An aspartate lies at the rim of a largely hydrophobic, helical surface on protein S100-A10, so a binder here meets charge and nonpolar side chains close together. Our binder is a nanobody. All structures and changes in binding described here are predictions; none is measured.

Target sequence: MPSQMEHAMETMMLTFHRFAGDKDHLTKEDLRVLMEREFPGFLENQKDPLAVDKIMKDLDQCRDGKVGFQSFLSLVAGLTIACNDYFVVNMKQKGKK

Starting nanobody: EVQLVESGGGLVQPGGSLRLSCTASGMISLILAVGWYRQAPGNQRELAATIIGIIGTEYADSVKGRFTISRDKNTVYLQMNSLKPEDTAVYYCHLLEFSGSPPYARYWGQGTQVTVSS

Here is the predicted structure of the unmutated complex.
């Protein structure tokens, strides 16, 4: 049976393709819809009407309006690092290592 | 490059209130987390309050119910009520923003002193 990590990797891959459709990339609107559905509240919490434009600027390395799977994984990494940073700090403040 | 400017620290009597502000300047990308850490003399820096992108707002147990973190665009606030002598510390603004490679960048403010004493 696949491990939890293997399922998580599959879920990330399938999520990307669900919003990309028949394309090999996300457009800006695909990314907006993905983030609204998969990370609810995150865009709203930026309190910036240009939040998606800024994300596109960071992820669109080729300046062609396309976010490939590798760029999508970079976004997931950044979001996950913020969560892990909090987890580590919380463990230290509670006296655990 | 992002610069963080804190304000609002000072001397206050026990039971008093202070409101800290931190404004991020420069080119600000996607904010992954923003918040306040504090460090009392002889202690390690500890989290007081944070807004974590996909998790939401979190507080240290020691300040929960007394401190409220909030954010308005590129400014983050810490409302500190019912202050106690144990809250005496230098308070640091902390920002984690998304970047391309590595996928994050971390910034600290200079710190603002909060002193709670009679």
């Amino acid at each position: 049976m696949p491990s939890q990590m293997e399922h998580a990797m599959e879920t990330m891959m399938l999520t990307f393709h669900r919003f990309a459709g028949d394309k090999d990339h996300l457009t800006k609107e695909d990314l907006r819809v993905l983030m609204e559905r998969e990370f609810p509240g995150f865009l709203e919490n930026q309190k910036d009407p240009l939040a998606v434009d800024k994300i596109m600027k960071d992820l669109d390395q080729c300046r062609d309006g396309k976010v490939g799977f590798q760029s999508f994984l970079s976004l997931v990494a950044g979001l996950t690092i913020a969560c892990n940073d909090y987890f580590v700090v919380n463990m230290k403040q509670k006296g655990k290592k | 490059e992002v610069q963080l400017v804190e304000s609002g620290g000072g001397l206050v009597q026990p039971g008093g209130s202070l409101r800290l502000s931190c404004t991020a300047s420069g080119m600000i990308s996607l904010i992954l987390a923003v918040g306040w850490y504090r460090q009392a003399p002889g202690n390690q820096r500890e989290l007081a309050a944070t807004i974590i992108g996909i998790i939401g707002t979190e507080y240290a147990d020691s300040v929960k119910g007394r401190f409220t973190i909030s954010r308005d665009k590129n400014t983050v606030y810490l409302q500190m009520n019912s202050l106690k002598p144990e809250d005496t510390a230098v308070y640091y603004c902390h920002l984690l923003e998304f970047s391309g490679s590595p996928p994050y960048a971390r910034y600290w403010g200079q710190g603002t002193q909060v002193t709670v004493s009679s």

Residues are numbered sequentially along each chain, without an antibody numbering scheme. The aspartate is the target's D58, and the nonpolar surface includes its F42, I55, L75, L79 and A82. The nanobody's CDR1 lies near D58 and F42, CDR2 near C83 and Y86, and CDR3 along the helix from S74 to D85. Every mutation is in the binder, and each trial starts from the parent, the best design so far.

## Trial 1: L30->T, I55->L

In CDR1, L30 rests against the target's F42, Q46 and I55. The binder's own I55, in CDR2, touches target C83. On this prediction, the two mutations would make binding much stronger, and the variant becomes the parent.

T30 keeps contact with target F42 and I55 and adds side-chain and backbone hydrogen bonds to D58. Threonine, with a methyl and a hydroxyl, plausibly suits this boundary between nonpolar and charged surface. L55 still touches C83, and neighbouring CDR2 residues gain contact with target N45. The mutations arrive together, so neither can claim the gain alone.

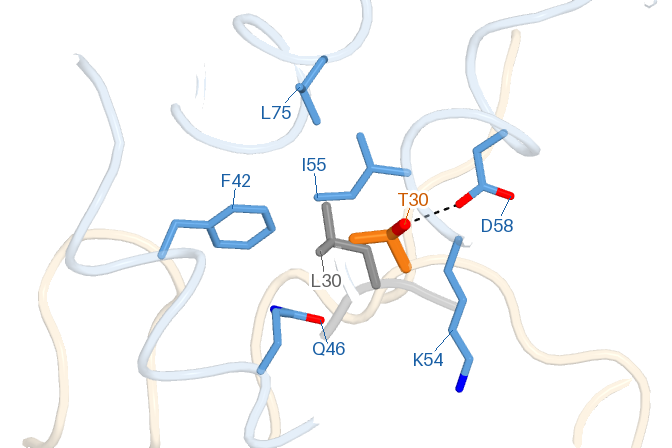
L30->T, with the old side chain gray, the new one orange, and target residues including F42, I55 and D58 blue. In every panel, a dashed line is a polar contact in that particular model; some don't hold up in repeat predictions, and the text doesn't count them.

## Trial 2: T30->N, P103->S

T30 bridges target F42, I55 and D58, while P103 in CDR3 lies against A77 and I81. With both mutations introduced, the predicted affinity falls.

N30 still hydrogen-bonds to D58 but loses the backbone bond and the F42 contact. S103 makes no lasting contact. Both are more polar, and lost nonpolar contact is a likely cost.

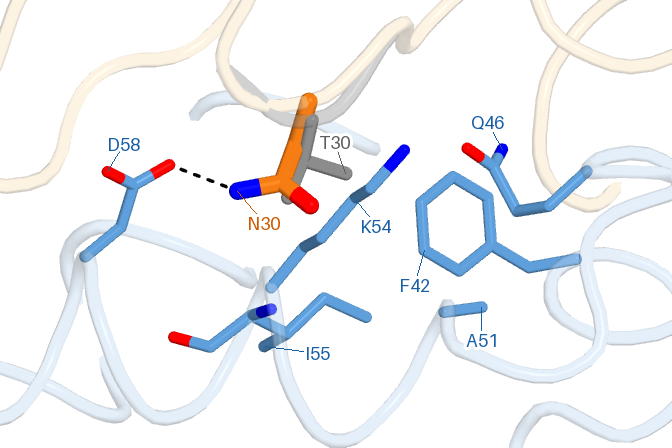
T30->N beside target F42, I55 and D58.

## Trial 3: L32->F, I52->L, L96->M

L32 in CDR1 covers target G78 and L79. I52 in CDR2 meets A82, C83 and Y86, and L96 in CDR3 meets A82. Modelled engagement of the target by this variant wanes.

F32 additionally reaches F42 and L75, and M96 reaches I81. However, L52 gives up A82 and C83, and the binder's I54 and F98 lose F42 and L75 respectively. The ring may simply displace its neighbours.

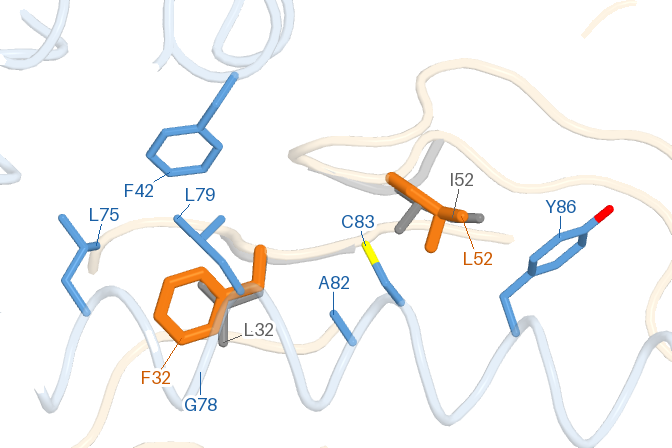
L32->F and I52->L among target F42, L75, L79, A82, C83 and Y86.

## Trial 4: A33->S, L55->I

A33 in CDR1 only grazes target A82, and L55 touches C83. The binder bearing these mutations is expected to stick to the target less well than the parent.

Both new residues keep the old contacts, which leaves the loss largely unexplained. Undoing I55->L may matter, but so may the new serine.

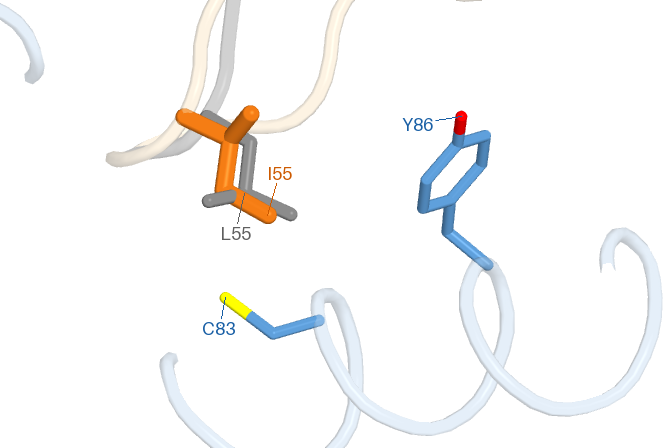
L55->I near target C83 and Y86.

## Trial 5: T30->S, I52->T

T30 hydrogen-bonds to target D58 beside F42 and I55, and I52 lies across A82, C83 and Y86. According to the prediction, the variant binds far worse than the parent.

No reliable complex emerges, so there are no contacts to inspect. Each mutation removes nonpolar surface, and a hydroxyl alone may not be enough at position 30.

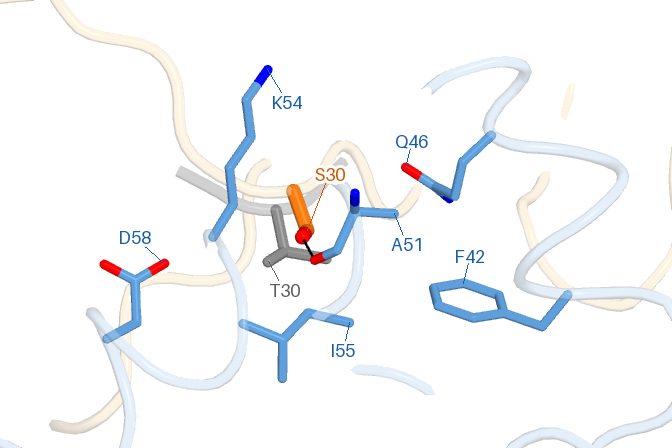
T30->S near target F42, I55 and D58.

## Trial 6: T30->I, L96->D

T30 offers its hydroxyl to target D58, and L96 rests on A82. Swapping in isoleucine and aspartate is predicted to leave a far weaker binder.

The binder's placement is uncertain. Chemically, I30 lacks the hydroxyl, while D96 would bring a negative charge to a nonpolar patch near target D85. Either could be costly.

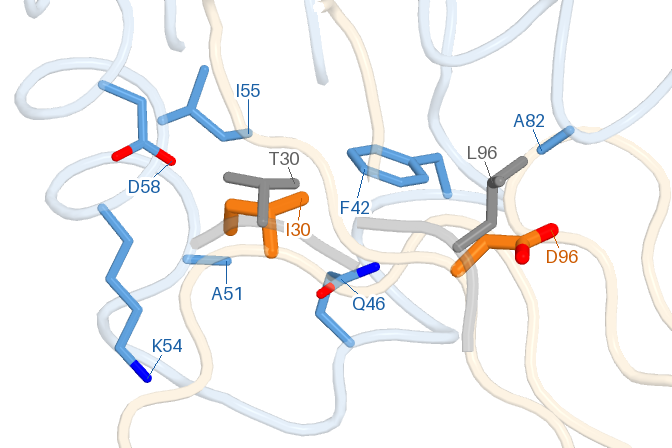
T30->I and L96->D with target F42, I55, D58 and A82.

## Trial 7: L32->E, L96->K

These leucines cover target G78 and L79, and A82, respectively. On this prediction, the mutations would make binding much weaker.

K96 forms a salt bridge with target D85, but E32 loses L79, and the binder's S29 and T30 lose their hydrogen bonds to D58. One exposed salt bridge probably cannot repay the cost of placing charges on a nonpolar surface.

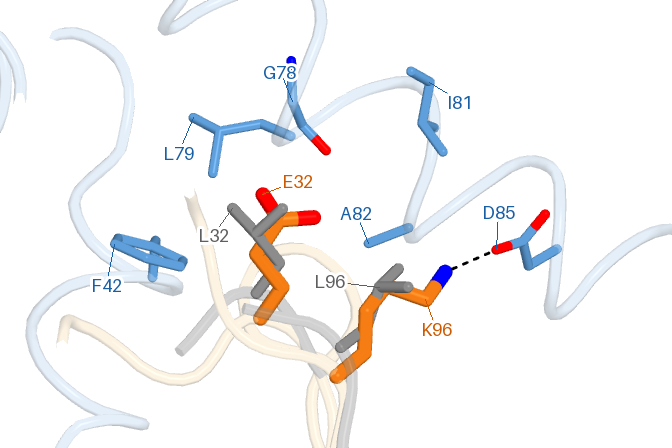
L32->E and L96->K near target G78, L79, A82 and D85.

## Trial 8: T30->Y, A33->T, T50->M

T30 sits between target F42, I55 and D58. A33 brushes A82, and T50 in CDR2 brushes Y86. With these mutations introduced, the computed affinity falls steeply.

No dependable binding position is found. All three side chains grow, so crowding is a reasonable guess, and tyrosine carries its hydroxyl much farther out than threonine does.

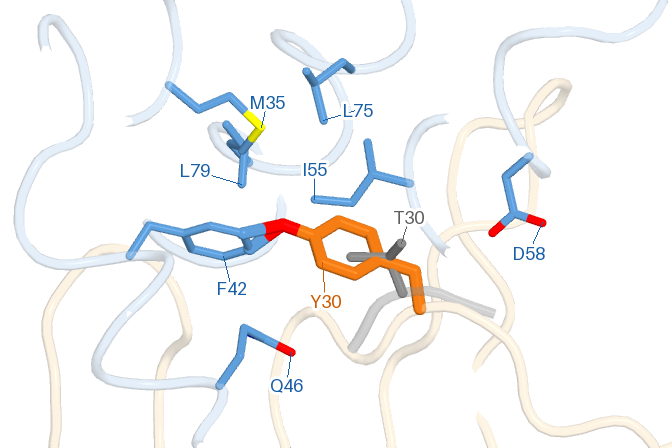
T30->Y among target F42, Q46, I55, D58 and L75.

## Trial 9: L32->Y, Y104->D

L32 lies over target G78 and L79, and Y104 in CDR3 leans on I81. Predicted engagement of the target wanes sharply.

Like phenylalanine, Y32 reaches F42 and L75 while the binder's I54 and F98 lose them, again suggesting displacement. D104 hardly reaches I81 and is a poor chemical partner for it.

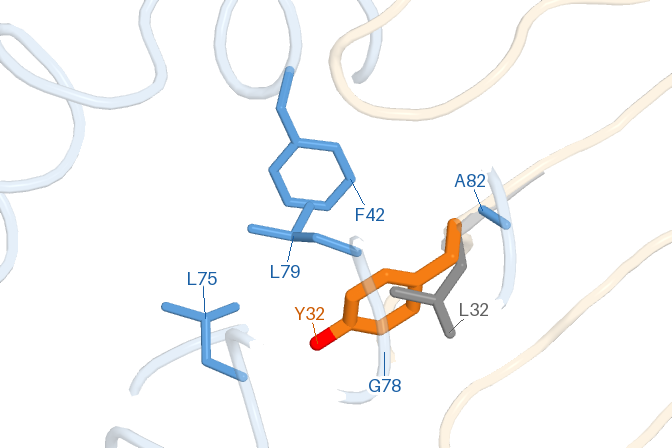
L32->Y against target F42, L75, G78 and L79.

## Trial 10: L32->V, L55->Q, Y104->N

L32 contacts target G78 and L79, L55 contacts C83, and Y104 contacts I81. The binder bearing these mutations is modelled as sticking far worse than the parent.

V32 shifts to F42, L79 and A82, and Q55 stays on C83. N104 leaves I81 and hydrogen-bonds to the backbone of G78. That bond apparently fails to offset the smaller or more polar side chains.

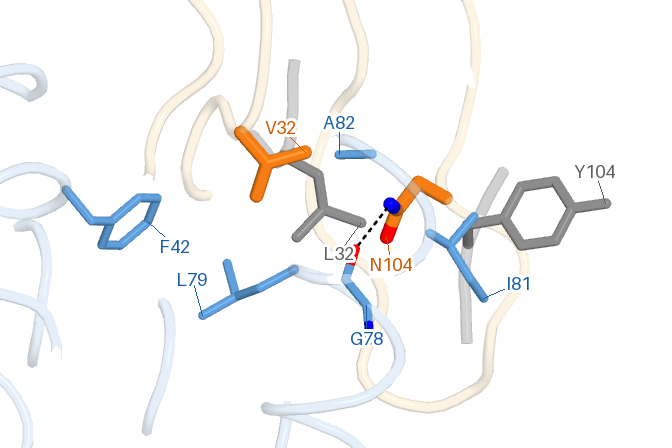
L32->V and Y104->N near target F42, G78, L79, I81 and A82.

## Trial 11: L32->I, P103->M

L32 sits on target G78 and L79, and P103 on A77 and I81. According to the prediction, this variant binds far worse than the parent.

The complex is too uncertain to read. Both replacements are hydrophobic, so shape may be the issue: isoleucine branches nearer the backbone, and methionine lacks proline's constraint on the loop.

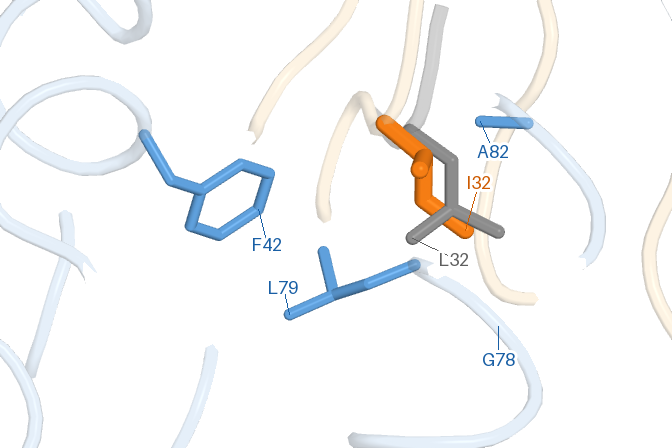
L32->I near target F42, G78, L79 and A82.

## Trial 12: S29->H, L96->M

S29 in CDR1 hydrogen-bonds to target D58, and L96 touches A82. Swapping in histidine and methionine is predicted to give a stronger binder, which becomes the parent.

H29 keeps the hydrogen bond and also lies against D58. M96 spans I81 and A82, and P103 gains G78. Both mutations seem to extend contact while preserving the existing chemistry. M96 also appears in trial 3, which suggests that its companions cause that loss, although its own contribution is never isolated.

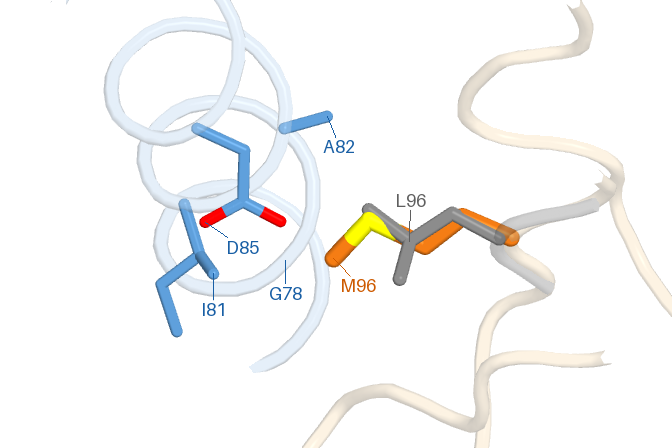
L96->M beside target G78, I81, A82 and D85.

## Trial 13: I28->D, E58->L, F98->N

I28 in CDR1 skims target K54. The binder's E58, in CDR2, touches and hydrogen-bonds to Y86, and F98 in CDR3 covers target D58, L59, S74 and L75. On this prediction, the mutations would make binding much weaker.

D28 gains a salt bridge with target K57, but L58 loses the hydrogen bond and N98 scarcely reaches the ring's former partners. Vacating that broad patch is probably expensive.

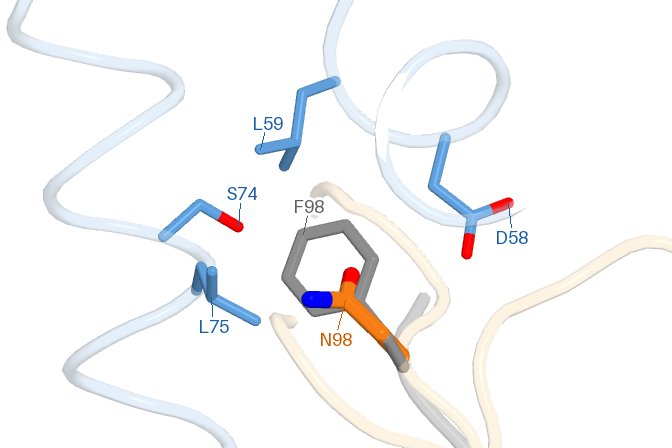
F98->N facing target D58, L59, S74 and L75.

## Trial 14: I31->L, L32->R, Y104->H

The backbone of I31 in CDR1 hydrogen-bonds to target Q46. L32 covers G78 and L79, and Y104 meets I81. With these mutations introduced, the expected affinity drops steeply.

The model cannot place the binder with confidence. Arginine's bulk and charge on a nonpolar patch make it a suspect, though the other mutations may contribute.

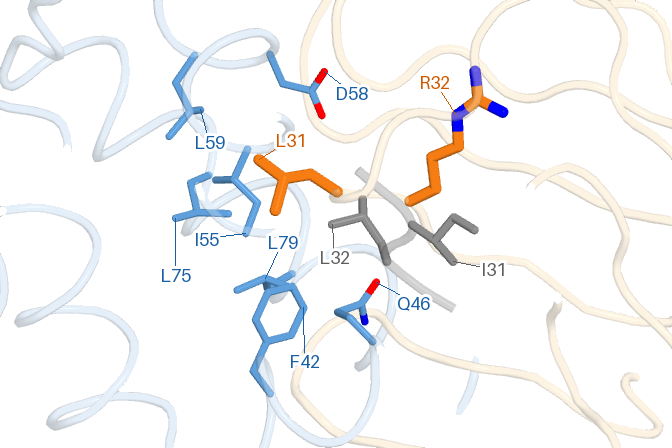
L32->R and I31->L near target F42, Q46, L75 and L79.

## Trial 15: T30->D, L32->M

T30 hydrogen-bonds to target D58 and touches F42 and I55, while L32 touches G78 and L79. Computed engagement of the target wanes greatly.

M32 keeps its contacts and adds F42. D30 touches more of the target, yet loses the bonds to D58 and sits near the like charge of D48. An acid is probably unwelcome between these aspartates.

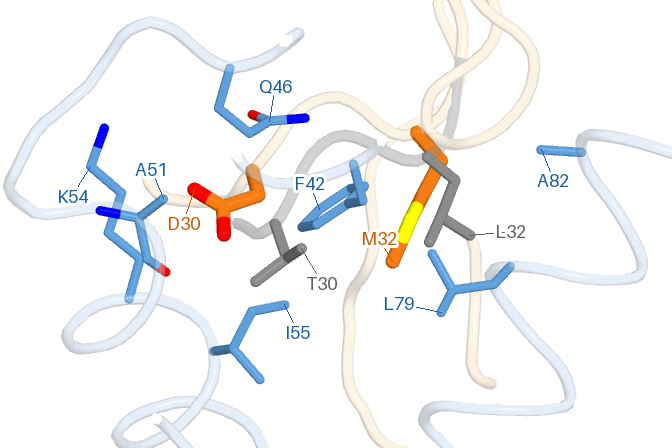
T30->D and L32->M among target F42, Q46, K54, I55 and L79.

## Trial 16: E97->Q, G100->S, R106->N

All three lie in CDR3. E97 has no lasting target contact, G100 grazes target Q61, and R106 forms a salt bridge with D85. The binder bearing these mutations is predicted to stick better than the parent, and replaces it.

Q97 and N106 make no stable contact, S100 still only grazes Q61, and M96 loses I81. The contacts do not explain the gain, but the salt bridge is evidently dispensable in this combination.

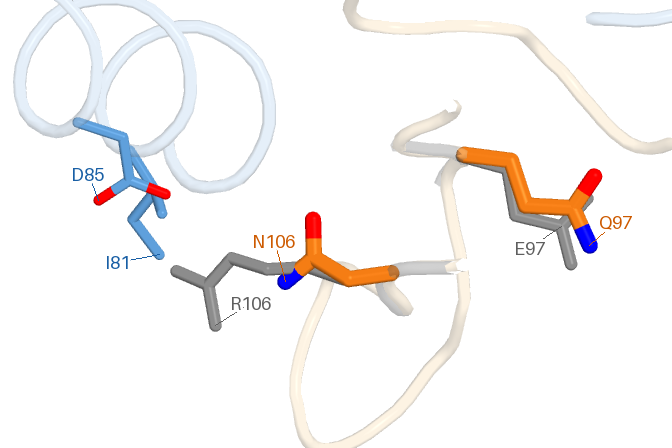
R106->N and E97->Q with target I81 and D85.

## Trial 17: T30->L, G53->A, P103->G

T30 meets target F42, I55 and D58. The backbone of G53 in CDR2 hydrogen-bonds to N45, and P103 lies on A77, G78 and I81. According to the prediction, the variant binds far worse than the parent.

L30 keeps the backbone bond to D58 but cannot make the side-chain one. A53 retains its bond and adds F42, while G103 has only a faint contact with G78. Losing the hydroxyl and the proline ring may both matter.

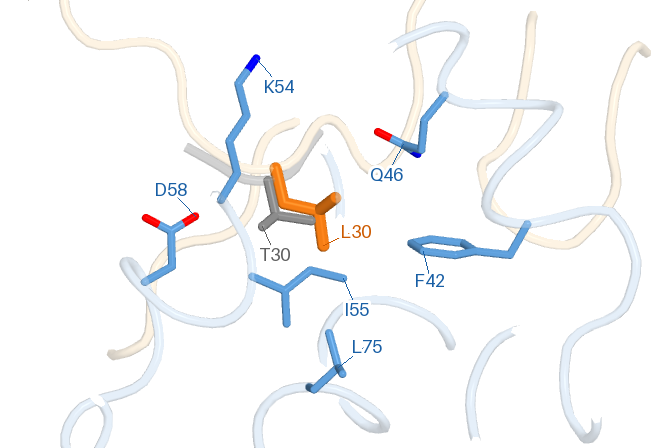
T30->L beside target F42, Q46, I55 and D58.

## Trial 18: L55->V, G56->N

In CDR2, L55 touches target C83 and G56 brushes N45. Swapping in valine and asparagine is expected to leave a weaker binder.

V55 still touches C83, and N56 makes no persistent contact, so the contacts say little. Leucine's shape or glycine's backbone freedom may suit this loop better.

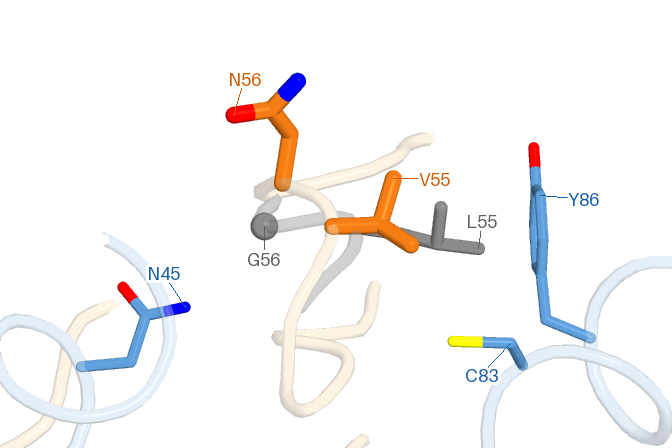
L55->V and G56->N near target N45, C83 and Y86.

## The resulting design

The best design comes from trial 16 and carries S29->H, L30->T, I55->L, L96->M, E97->Q, G100->S and R106->N. It is predicted to bind far better than the starting nanobody, with a confidently modelled interface.

Final sequence: EVQLVESGGGLVQPGGSLRLSCTASGMIHTILAVGWYRQAPGNQRELAATIIGILGTEYADSVKGRFTISRDKNTVYLQMNSLKPEDTAVYYCHLMQFSSSPPYANYWGQGTQVTVSS

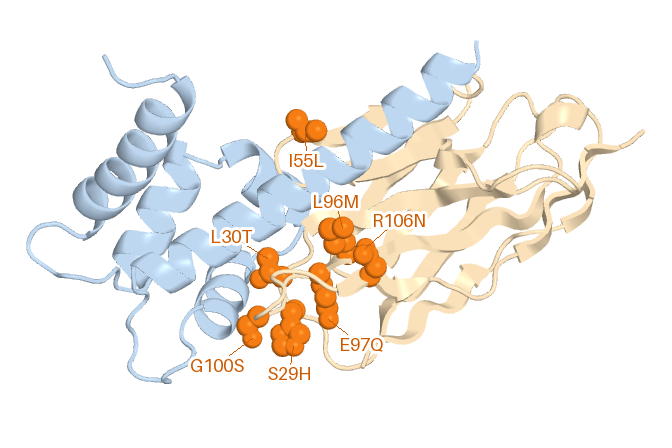
The whole final complex, with the target pale blue, the binder pale orange, and side chains that differ from the start as orange spheres.

## What this target wants

Because mutations always come in groups, these preferences are inferences. At target D58, the predictions favor hydrogen-bond donors in CDR1: histidine at binder position 29 and threonine at 30, where it also touches the target's F42 and I55. Every variant that replaces this threonine is predicted to bind less well.

Across the nonpolar surface, they favor closely fitted hydrophobic side chains. The binder's L32 covers G78 and L79, and no variant replacing it improves on its parent. In CDR2, I52, I54 and L55 surround target C83. In CDR3, M96 meets A82, the F98 ring covers L59 and L75, and P103 and Y104 lie against I81. At the edges, the favored design keeps binder E58 and framework L47 on target Y86, and framework R71 on N45 and Q46.

The predictions argue against charges at binder positions 30, 32 and 96, large rings at 30 or 32, and small polar replacements for F98, P103 or Y104. They give no reason to trade nonpolar contact for a peripheral salt bridge.